Designing a minibinder for a CheW-like protein

The target is a CheW-like domain-containing protein from Bacilli.

Target sequence: MSKVVVFHAGKEEYALPIENVVSIEKLEEVRSIPHLPSFVLGLVKVRGELIPVLDLGNILYNTSAIGEEGMFLIVIQTKAMQIGLVVKEAKEILEVPADSMTNVGLFAYSKTNYFAGVINLDDALITQIDPDVLVESLEGMKEIQEYVKEQKAHQN

Starting binder sequence: SEEVARVLEELARLLEELAEAVEEEDEEGVREVIREVEEVAENAGPKMRRKIERVLKKYRRAGGEMGVQLAMLAIVVILKN

Structure prediction before any mutation:
Amino acid sequence: MSKVVVFHAGKEEYALPIENVVSIEKLEEVRSIPHLPSFVLGLVKVRGELIPVLDLGNILYNTSAIGEEGMFLIVIQTKAMQIGLVVKEAKEILEVPADSMTNVGLFAYSKTNYFAGVINLDDALITQIDPDVLVESLEGMKEIQEYVKEQKAHQN
Amino acid sequence: SEEVARVLEELARLLEELAEAVEEEDEEGVREVIREVEEVAENAGPKMRRKIERVLKKYRRAGGEMGVQLAMLAIVVILKN
């Protein structure tokens, strides 16, 4: 059995492995950064760490979280960096069978290779996201990572 | 089973068609993939048809390419389990 955090983007439910989740916080003002991809809302400082804030609705549906109410920030540790995902309704933790995760690389289309599986419940289908693959696959993340490293160097 | 394998092979082909339609911004192509998935369900045995139709019903409200992609992913997972 493993645990996942369930949240919403668009009209659908998604999940992240709990072992990647550092915290779930109410979304606060972010520092806008010009010339970054539209899915980057800015940077926030969480527990002394400067992390980029990513708009998951923009990534998946080309919508914008700007001006939306009730948004949450899921702070996530990945192999490459910490990020914040802006999502809706991030209140639920589920225990799921470990075998509910399926390698779907054969069926993943190149822009959503970060969909790691589907949790099948009687009244819900929840898509699981691999946050390491997400960070590795998003266009512009290398530039964002370099920008964050430069900002941290000025703090030291 | 042989029926599951045939359905999965057909879905893999349809996923390639979806990827092409999305890359070309071909909205009609995306809708055609949806119709072809529905035909796969219609031609399946009753148990498999019910599983596929449950997924299609869930994601039909979402619409668009994301809804189709989520539906195909869910069908693959459900049929493998």
């Amino acid at each position: 059995m493993s645990k996942v955090v369930v949240f919403h983007a668009g009209k659908e439910e998604y999940a992240l492995p709990i072992e990647n989740v550092v915290s779930i916080e109410k979304l606060e003002e972010v520092r806008s950064i010009p010339h970054l991809p539209s899915f980057v809302l800015g940077l926030v400082k969480v527990r002394g760490e400067l992390i980029p804030v990513l708009d998951l609705g923009n990534i998946l549906y080309n919508t914008s979280a700007i001006g939306e109410e009730g948004m949450f920030l899921i702070v996530i540790q990945t192999k490459a960096m910490q990020i914040g995902l802006v999502v809706k309704e991030a209140k639920e933790i589920l225990e799921v069978p470990a075998d509910s995760m399926t390698n779907v690389g054969l069926f993943a289309y190149s822009k959503t290779n970060y969909f790691a599986g589907v949790i099948n419940l009687d009244d819900a289908l929840i898509t699981q996201i691999d946050p390491d693959v997400l960070v590795e696959s998003l266009e512009g993340m290398k530039e964002i990572q370099e920008y964050v490293k430069e900002q941290k160097a000025h703090q030291n | 089973s042989e029926e599951v394998a045939r359905v999965l092979e057909e879905l893999a082909r349809l996923l390639e068609e979806l990827a092409e339609a999305v890359e070309e911004e071909d909205e009609e192509g995306v809708r055609e993939v949806i119709r072809e998935v529905e035909e796969v369900a219609e031609n399946a045995g009753p148990k498999m048809r019910r599983k596929i139709e449950r997924v299609l019903k869930k994601y039909r409200r979402a619409g668009g390419e994301m809804g189709v992609q989520l539906a195909m992913l869910a069908i693959v997972v459900i049929l493998k389990n």

All structures and binding effects described here are computed, and none has been measured.

1. Q: What happens with Val77→Arg, in the binder's fourth helix? A: Predicted binding is much weaker, and the starting design remains the current lead. Valine rests against the target's Thr102 and Val118, whereas the arginine candidate cannot be placed reliably on the target. A long, charged side chain probably fits poorly on this strand surface.

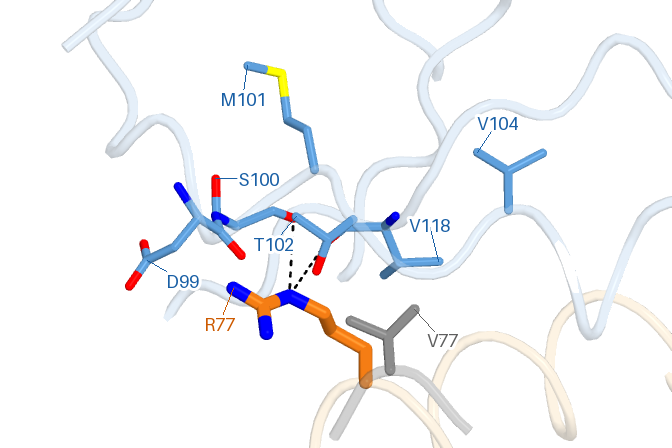
Val77→Arg near the target's Thr102, Val104 and Val118, with the old side chain gray, the new one orange and target residues blue. These views use one predicted model apiece and draw its polar contacts as dashes; some don't hold up in repeat predictions, and the text doesn't count them.

2. Q: How do Met66→Tyr and Lys80→Arg, both in helix 4, fare together? A: Predicted affinity is lower, so neither is kept. Like methionine, tyrosine touches the target's Leu60 and Phe115, but it trades Tyr61 for Thr112. Arg80 reaches the target's Thr102 and hydrogen-bonds to the Asn103 backbone, residues that lysine only grazes. The rigid ring at 66 may cost more than arginine adds, but their effects cannot be separated.

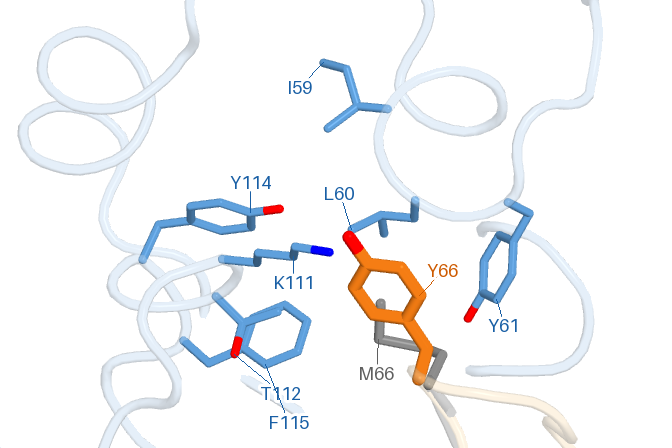
Met66→Tyr with the target's Leu60, Tyr61, Thr112 and Phe115.

3. Q: What does Arg61→Leu do in helix 3? A: The predicted effect is strongly positive, and this candidate becomes the current lead. Arginine only brushes the target's Lys11, and leucine makes no lasting contact. Elsewhere, binder Leu18, Ala19 and Val55 gain contacts with the target's Tyr109, Lys111 and Leu125, respectively, while Arg54 and Leu73 lose some packing. The benefit seems indirect, since the contacts at 61 do not explain it.

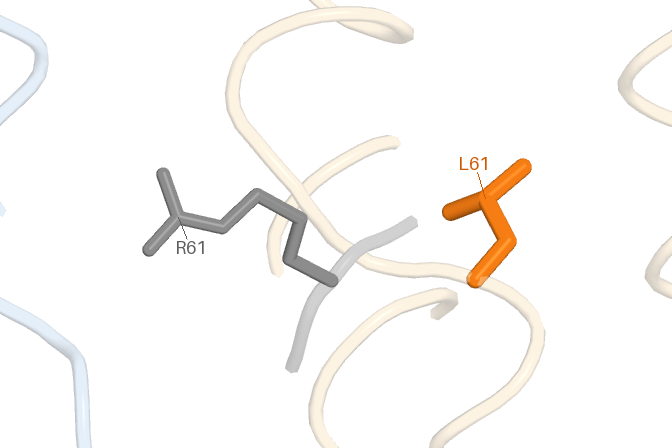
Arg61→Leu, with the old binder overlaid on the new pose and no target residue near enough to draw.

4. Q: What comes of Met66→Phe? A: This candidate is expected to be a much weaker binder and is set aside. Methionine nestles among the target's Leu60, Tyr61 and Phe115, but phenylalanine yields no dependable model of the complex. Both are hydrophobic, which suggests that methionine's slim, flexible shape matters here.

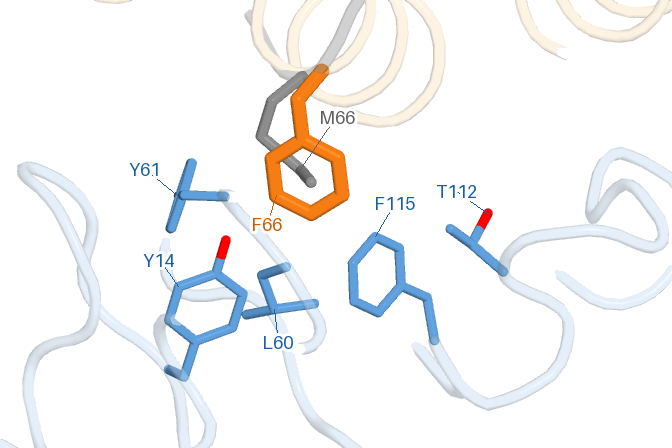
Met66→Phe with the target's Tyr14, Leu60, Tyr61 and Phe115.

5. Q: What about Arg54→Gln in helix 3 with Glu65→Arg in helix 4? A: The pair is expected to hurt, so the current lead stands. Arg54 hydrogen-bonds to the target's Asn120 and the backbone of Leu121 and Asp122, while glutamine merely leans on Leu125. Arg65 gives up glutamate's hydrogen bond to the target's Tyr109 and brings positive charge near Lys111. The binder also shifts, and helix 1 loses contacts with the target's Phe107. Either substitution could contribute.

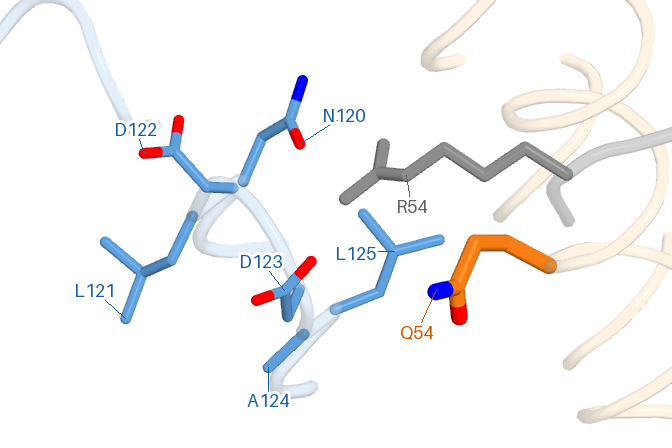
Arg54→Gln with the target's Asn120, Leu121, Asp122 and Leu125.

6. Q: And Arg54→Gln alone? A: Predicted affinity is far lower, and arginine stays. The hydrogen bonds to the target's Asn120, Leu121 and Asp122 disappear, and glutamine finds no steady partner. Binder Glu65 and Asn81 lose hydrogen bonds too. Arginine's reach and hydrogen-bond donors probably anchor helix 3. The contacts do not clearly explain why the previous pair suffers less.

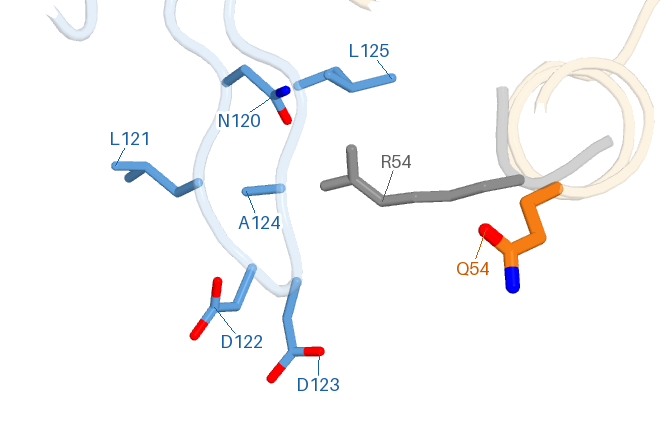
Arg54→Gln beside the target's Asn120, Leu121, Asp122 and Leu125.

7. Q: How does Val77→Ile compare with the current lead? A: Predicted binding is much weaker, so valine is retained. Isoleucine preserves contact with the target's Thr102 and Val118 and adds Asn120. However, binder Leu8, Ala12 and Leu15 all let go of the target's Phe107. One extra carbon may alter how the whole binder sits, outweighing a local gain.

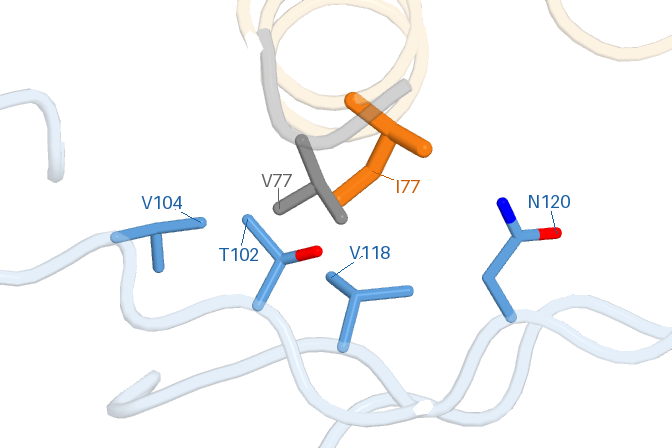
Val77→Ile with the target's Thr102, Val118 and Asn120.

8. Q: What follows from Met66→Leu plus Ala74→Tyr, both in helix 4? A: The predicted effect is strongly negative, and both are dropped. Leucine touches the same target residues as methionine. Where alanine only skims the target's Val118 and Leu125, tyrosine presses against them and hydrogen-bonds to Thr127. Meanwhile, helix 1 loses contacts with the target's Phe107, Tyr109 and Lys111. The added bulk may disturb the fit, though neither substitution is tested alone.

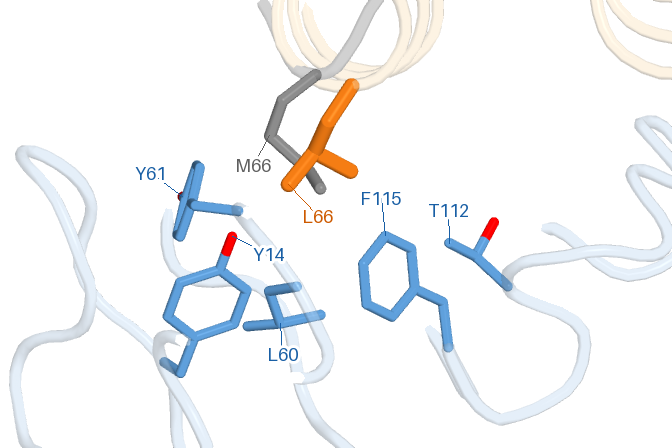
Met66→Leu with the target's Leu60, Tyr61 and Phe115.

9. Q: What is the effect of Gln69→Ile in helix 4? A: Predicted affinity is lower, leaving the current lead unchanged. Glutamine lies against the target's Tyr109, Thr112 and Phe115 and hydrogen-bonds to Thr112. Isoleucine cannot form that bond and also loses Phe115. The binder moves, breaking its Glu23 salt bridge to the target's Lys111 and its Arg54 hydrogen bond to Asn120. These wider losses may account for the result.

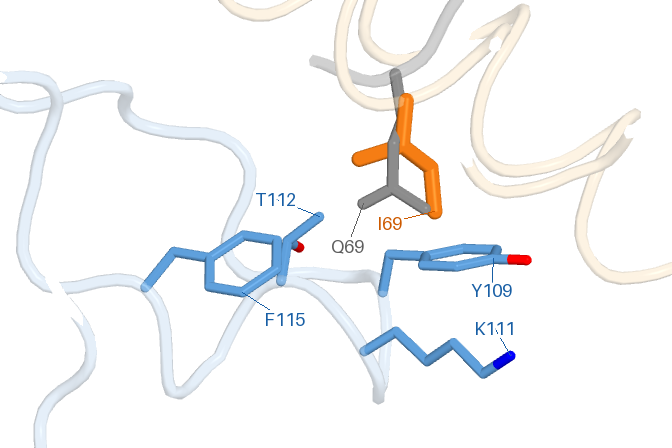
Gln69→Ile with the target's Tyr109, Thr112 and Phe115.

10. Q: How do Ala19→Leu in helix 1 and Gln69→Thr perform together? A: Predicted binding is stronger, and both join Leu61 in the current lead. Position 19 leaves the target's Tyr109 and Lys111 for Phe107, whose ring is a natural partner for leucine. Threonine gives up Tyr109 and the hydrogen bond to Thr112 but, unlike isoleucine, still touches Phe115. As the binder settles into a new position, its Arg54 and Lys58 gain contacts with the target's Leu125, while Leu8 and Ala12 leave Phe107. The credit belongs to the pair.

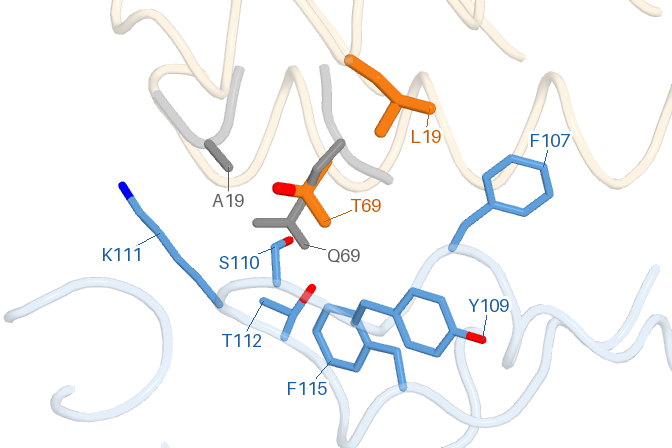
Ala19→Leu and Gln69→Thr with the target's Phe107, Tyr109, Lys111, Thr112 and Phe115.

11. Q: What does Arg54→Glu bring? A: It is expected to hurt a great deal and is not kept. Arginine hydrogen-bonds to the target's Asn120 and Leu121 backbone and lies along Leu125, whereas glutamate holds no stable contact. Like glutamine, it is probably too short. It also cannot donate those hydrogen bonds and may be repelled by the target's nearby Asp122.

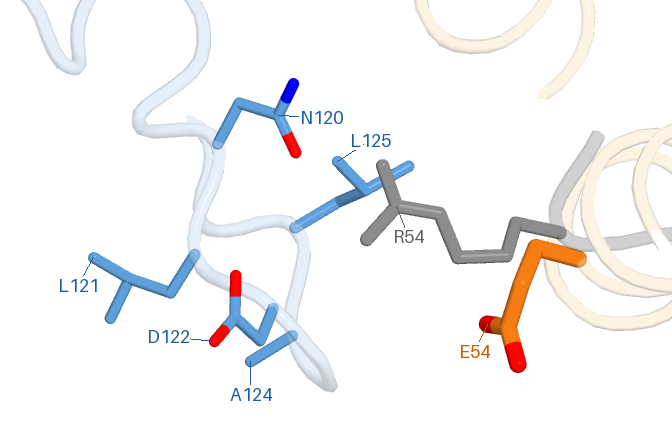
Arg54→Glu with the target's Asn120, Leu121, Asp122 and Leu125.

12. Q: What happens when Leu73→Ala accompanies Lys80→Pro in helix 4? A: Predicted affinity is far lower, and the current lead stays. Leucine spans the target's Val104, Phe115 and Val118, while alanine touches only Val104 and Phe107. Proline loses lysine's contact with the target's Thr102 and its hydrogen bond to the Asn103 backbone. Binder Leu15, Leu19 and Val76 also leave Phe107. An underfilled hydrophobic patch and a helix end distorted by proline are both plausible causes.

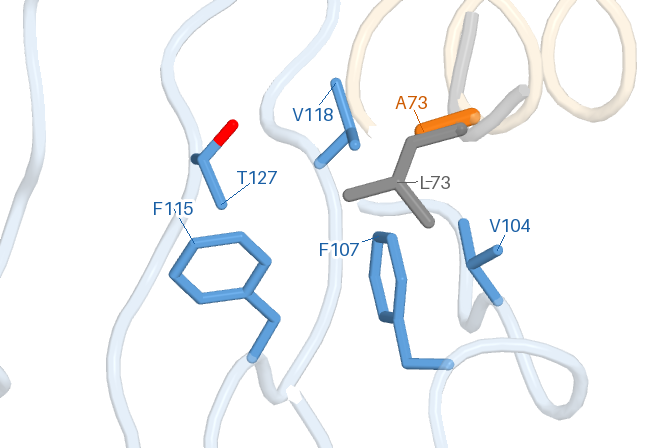
Leu73→Ala with the target's Val104, Phe107, Phe115 and Val118.

13. Q: How does Leu70→Phe, midway along helix 4, turn out? A: The candidate is expected to be a much weaker binder, so leucine remains. Phenylalanine keeps leucine's contact with the target's Glu12 and adds Tyr14 and Phe115. Yet binder Ala62 parts from Glu12, and Met66 from Leu60. The ring may act as a wedge that lifts its neighbours off the target.

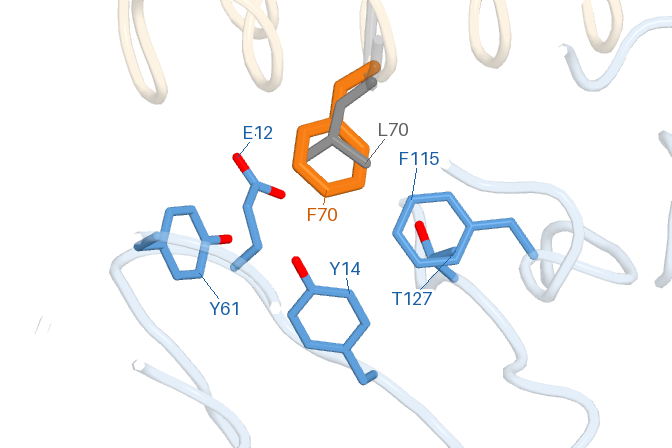
Leu70→Phe with the target's Glu12, Tyr14 and Phe115.

14. Q: What results from Leu15→Trp in helix 1 with Val77→Phe? A: Predicted binding is far weaker, and neither is carried forward. Tryptophan meets the target's Phe107 as leucine does, but binder Leu19 loses that contact. Phe77 adds the target's Leu125 to valine's Thr102, Val118 and Asn120. Crowding at 77 would agree with the isoleucine result, though tryptophan may also be responsible.

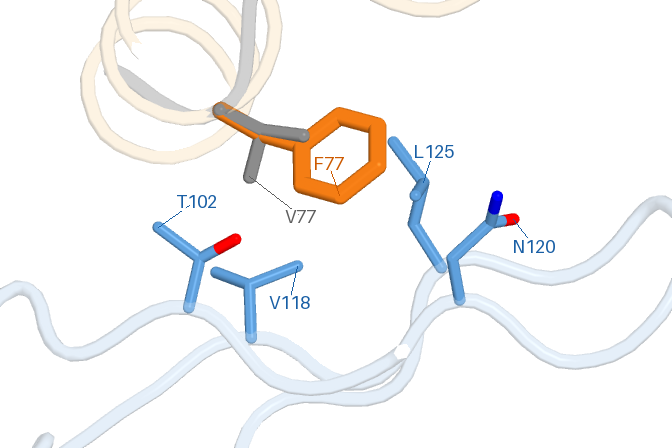
Val77→Phe with the target's Thr102, Val118, Asn120 and Leu125.

15. Q: What does Leu61→Arg do, restoring the starting residue? A: The predicted effect is positive, and this candidate becomes the current lead, retaining Leu19 and Thr69. Leucine now touches the target's Lys11. Arginine rests against both Lys11 and Glu12, hydrogen-bonds to the Lys11 backbone and forms a salt bridge with Glu12. It makes none of these bonds in the starting design, so the shift in candidate 10 probably brings its partners within reach.

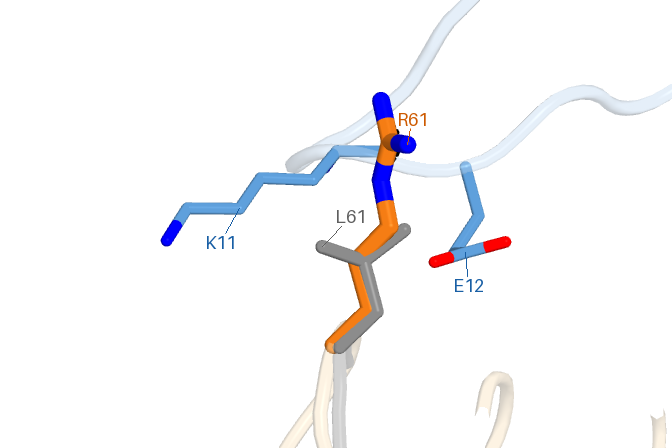
Leu61→Arg with the target's Lys11 and Glu12.

16. Q: How does Val77→Ala fare? A: Predicted affinity is much lower, so valine stays. Alanine retains the target's Val118 but loses Thr102 and Asn120. Binder Leu19, Arg61 and Ala62 shed contacts as well. Since larger residues also fare poorly, the site appears closely matched to valine's size.

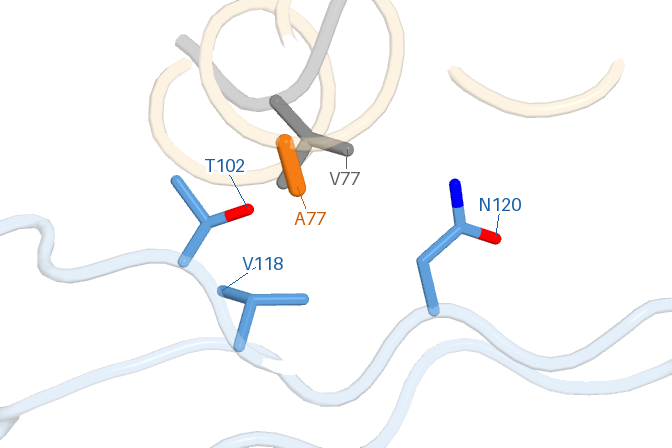
Val77→Ala with the target's Thr102, Val118 and Asn120.

The best design overall is candidate 15, which differs from the start only by Ala19→Leu and Gln69→Thr. Its predicted binding is much stronger than the starting design's, and its interface is modelled with confidence.

Final binder sequence: SEEVARVLEELARLLEELLEAVEEEDEEGVREVIREVEEVAENAGPKMRRKIERVLKKYRRAGGEMGVTLAMLAIVVILKN

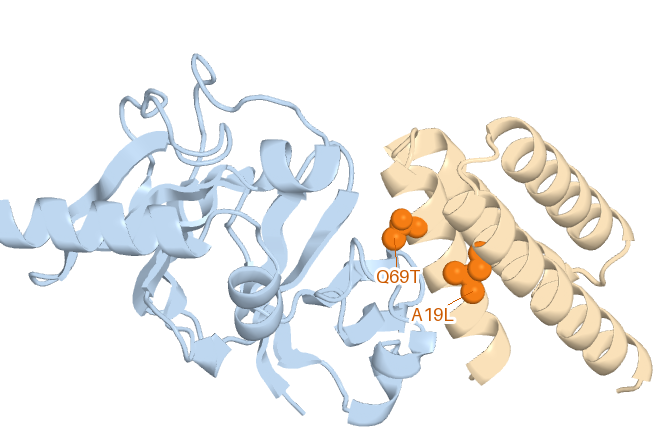
The whole final complex, with the target pale blue, the binder pale orange and the side chains that differ from the start as orange spheres.

For this target, the predictions favor a closely fitted, mostly hydrophobic face on the binder's helix 4. Flexible Met66 lies against the target's Leu60, Tyr61 and Phe115, Leu70 against Glu12 and Thr127, Leu73 across Val104, Phe115 and Val118, and compact Val77 against Thr102, Val118 and Asn120. The binder's Leu15, Leu19, Met72 and Val76 gather around the target's Phe107. Small, polar Thr69 is favored in combination with Leu19.

Around this core, the predictions favor long, positively charged side chains. Binder Arg54 hydrogen-bonds to the target's Asn120 and Leu121 backbone, Lys58 pairs with Glu12, and Lys80 reaches the Asn103 backbone. Arg61 is preferred when it too can reach Glu12. Binder Glu65 supplies a negative charge opposite the target's Lys111.

The predictions argue against aromatic rings at binder positions 66 and 70, glutamine or glutamate at 54, isoleucine at 69, and any residue tried in place of valine at 77. Less certainly, because they appear only in pairs, they also disfavor Trp15, Arg65, Leu66, Ala73, Tyr74, and arginine or proline at 80. A side chain that gains contacts of its own often costs others elsewhere, so judge each substitution by the whole interface.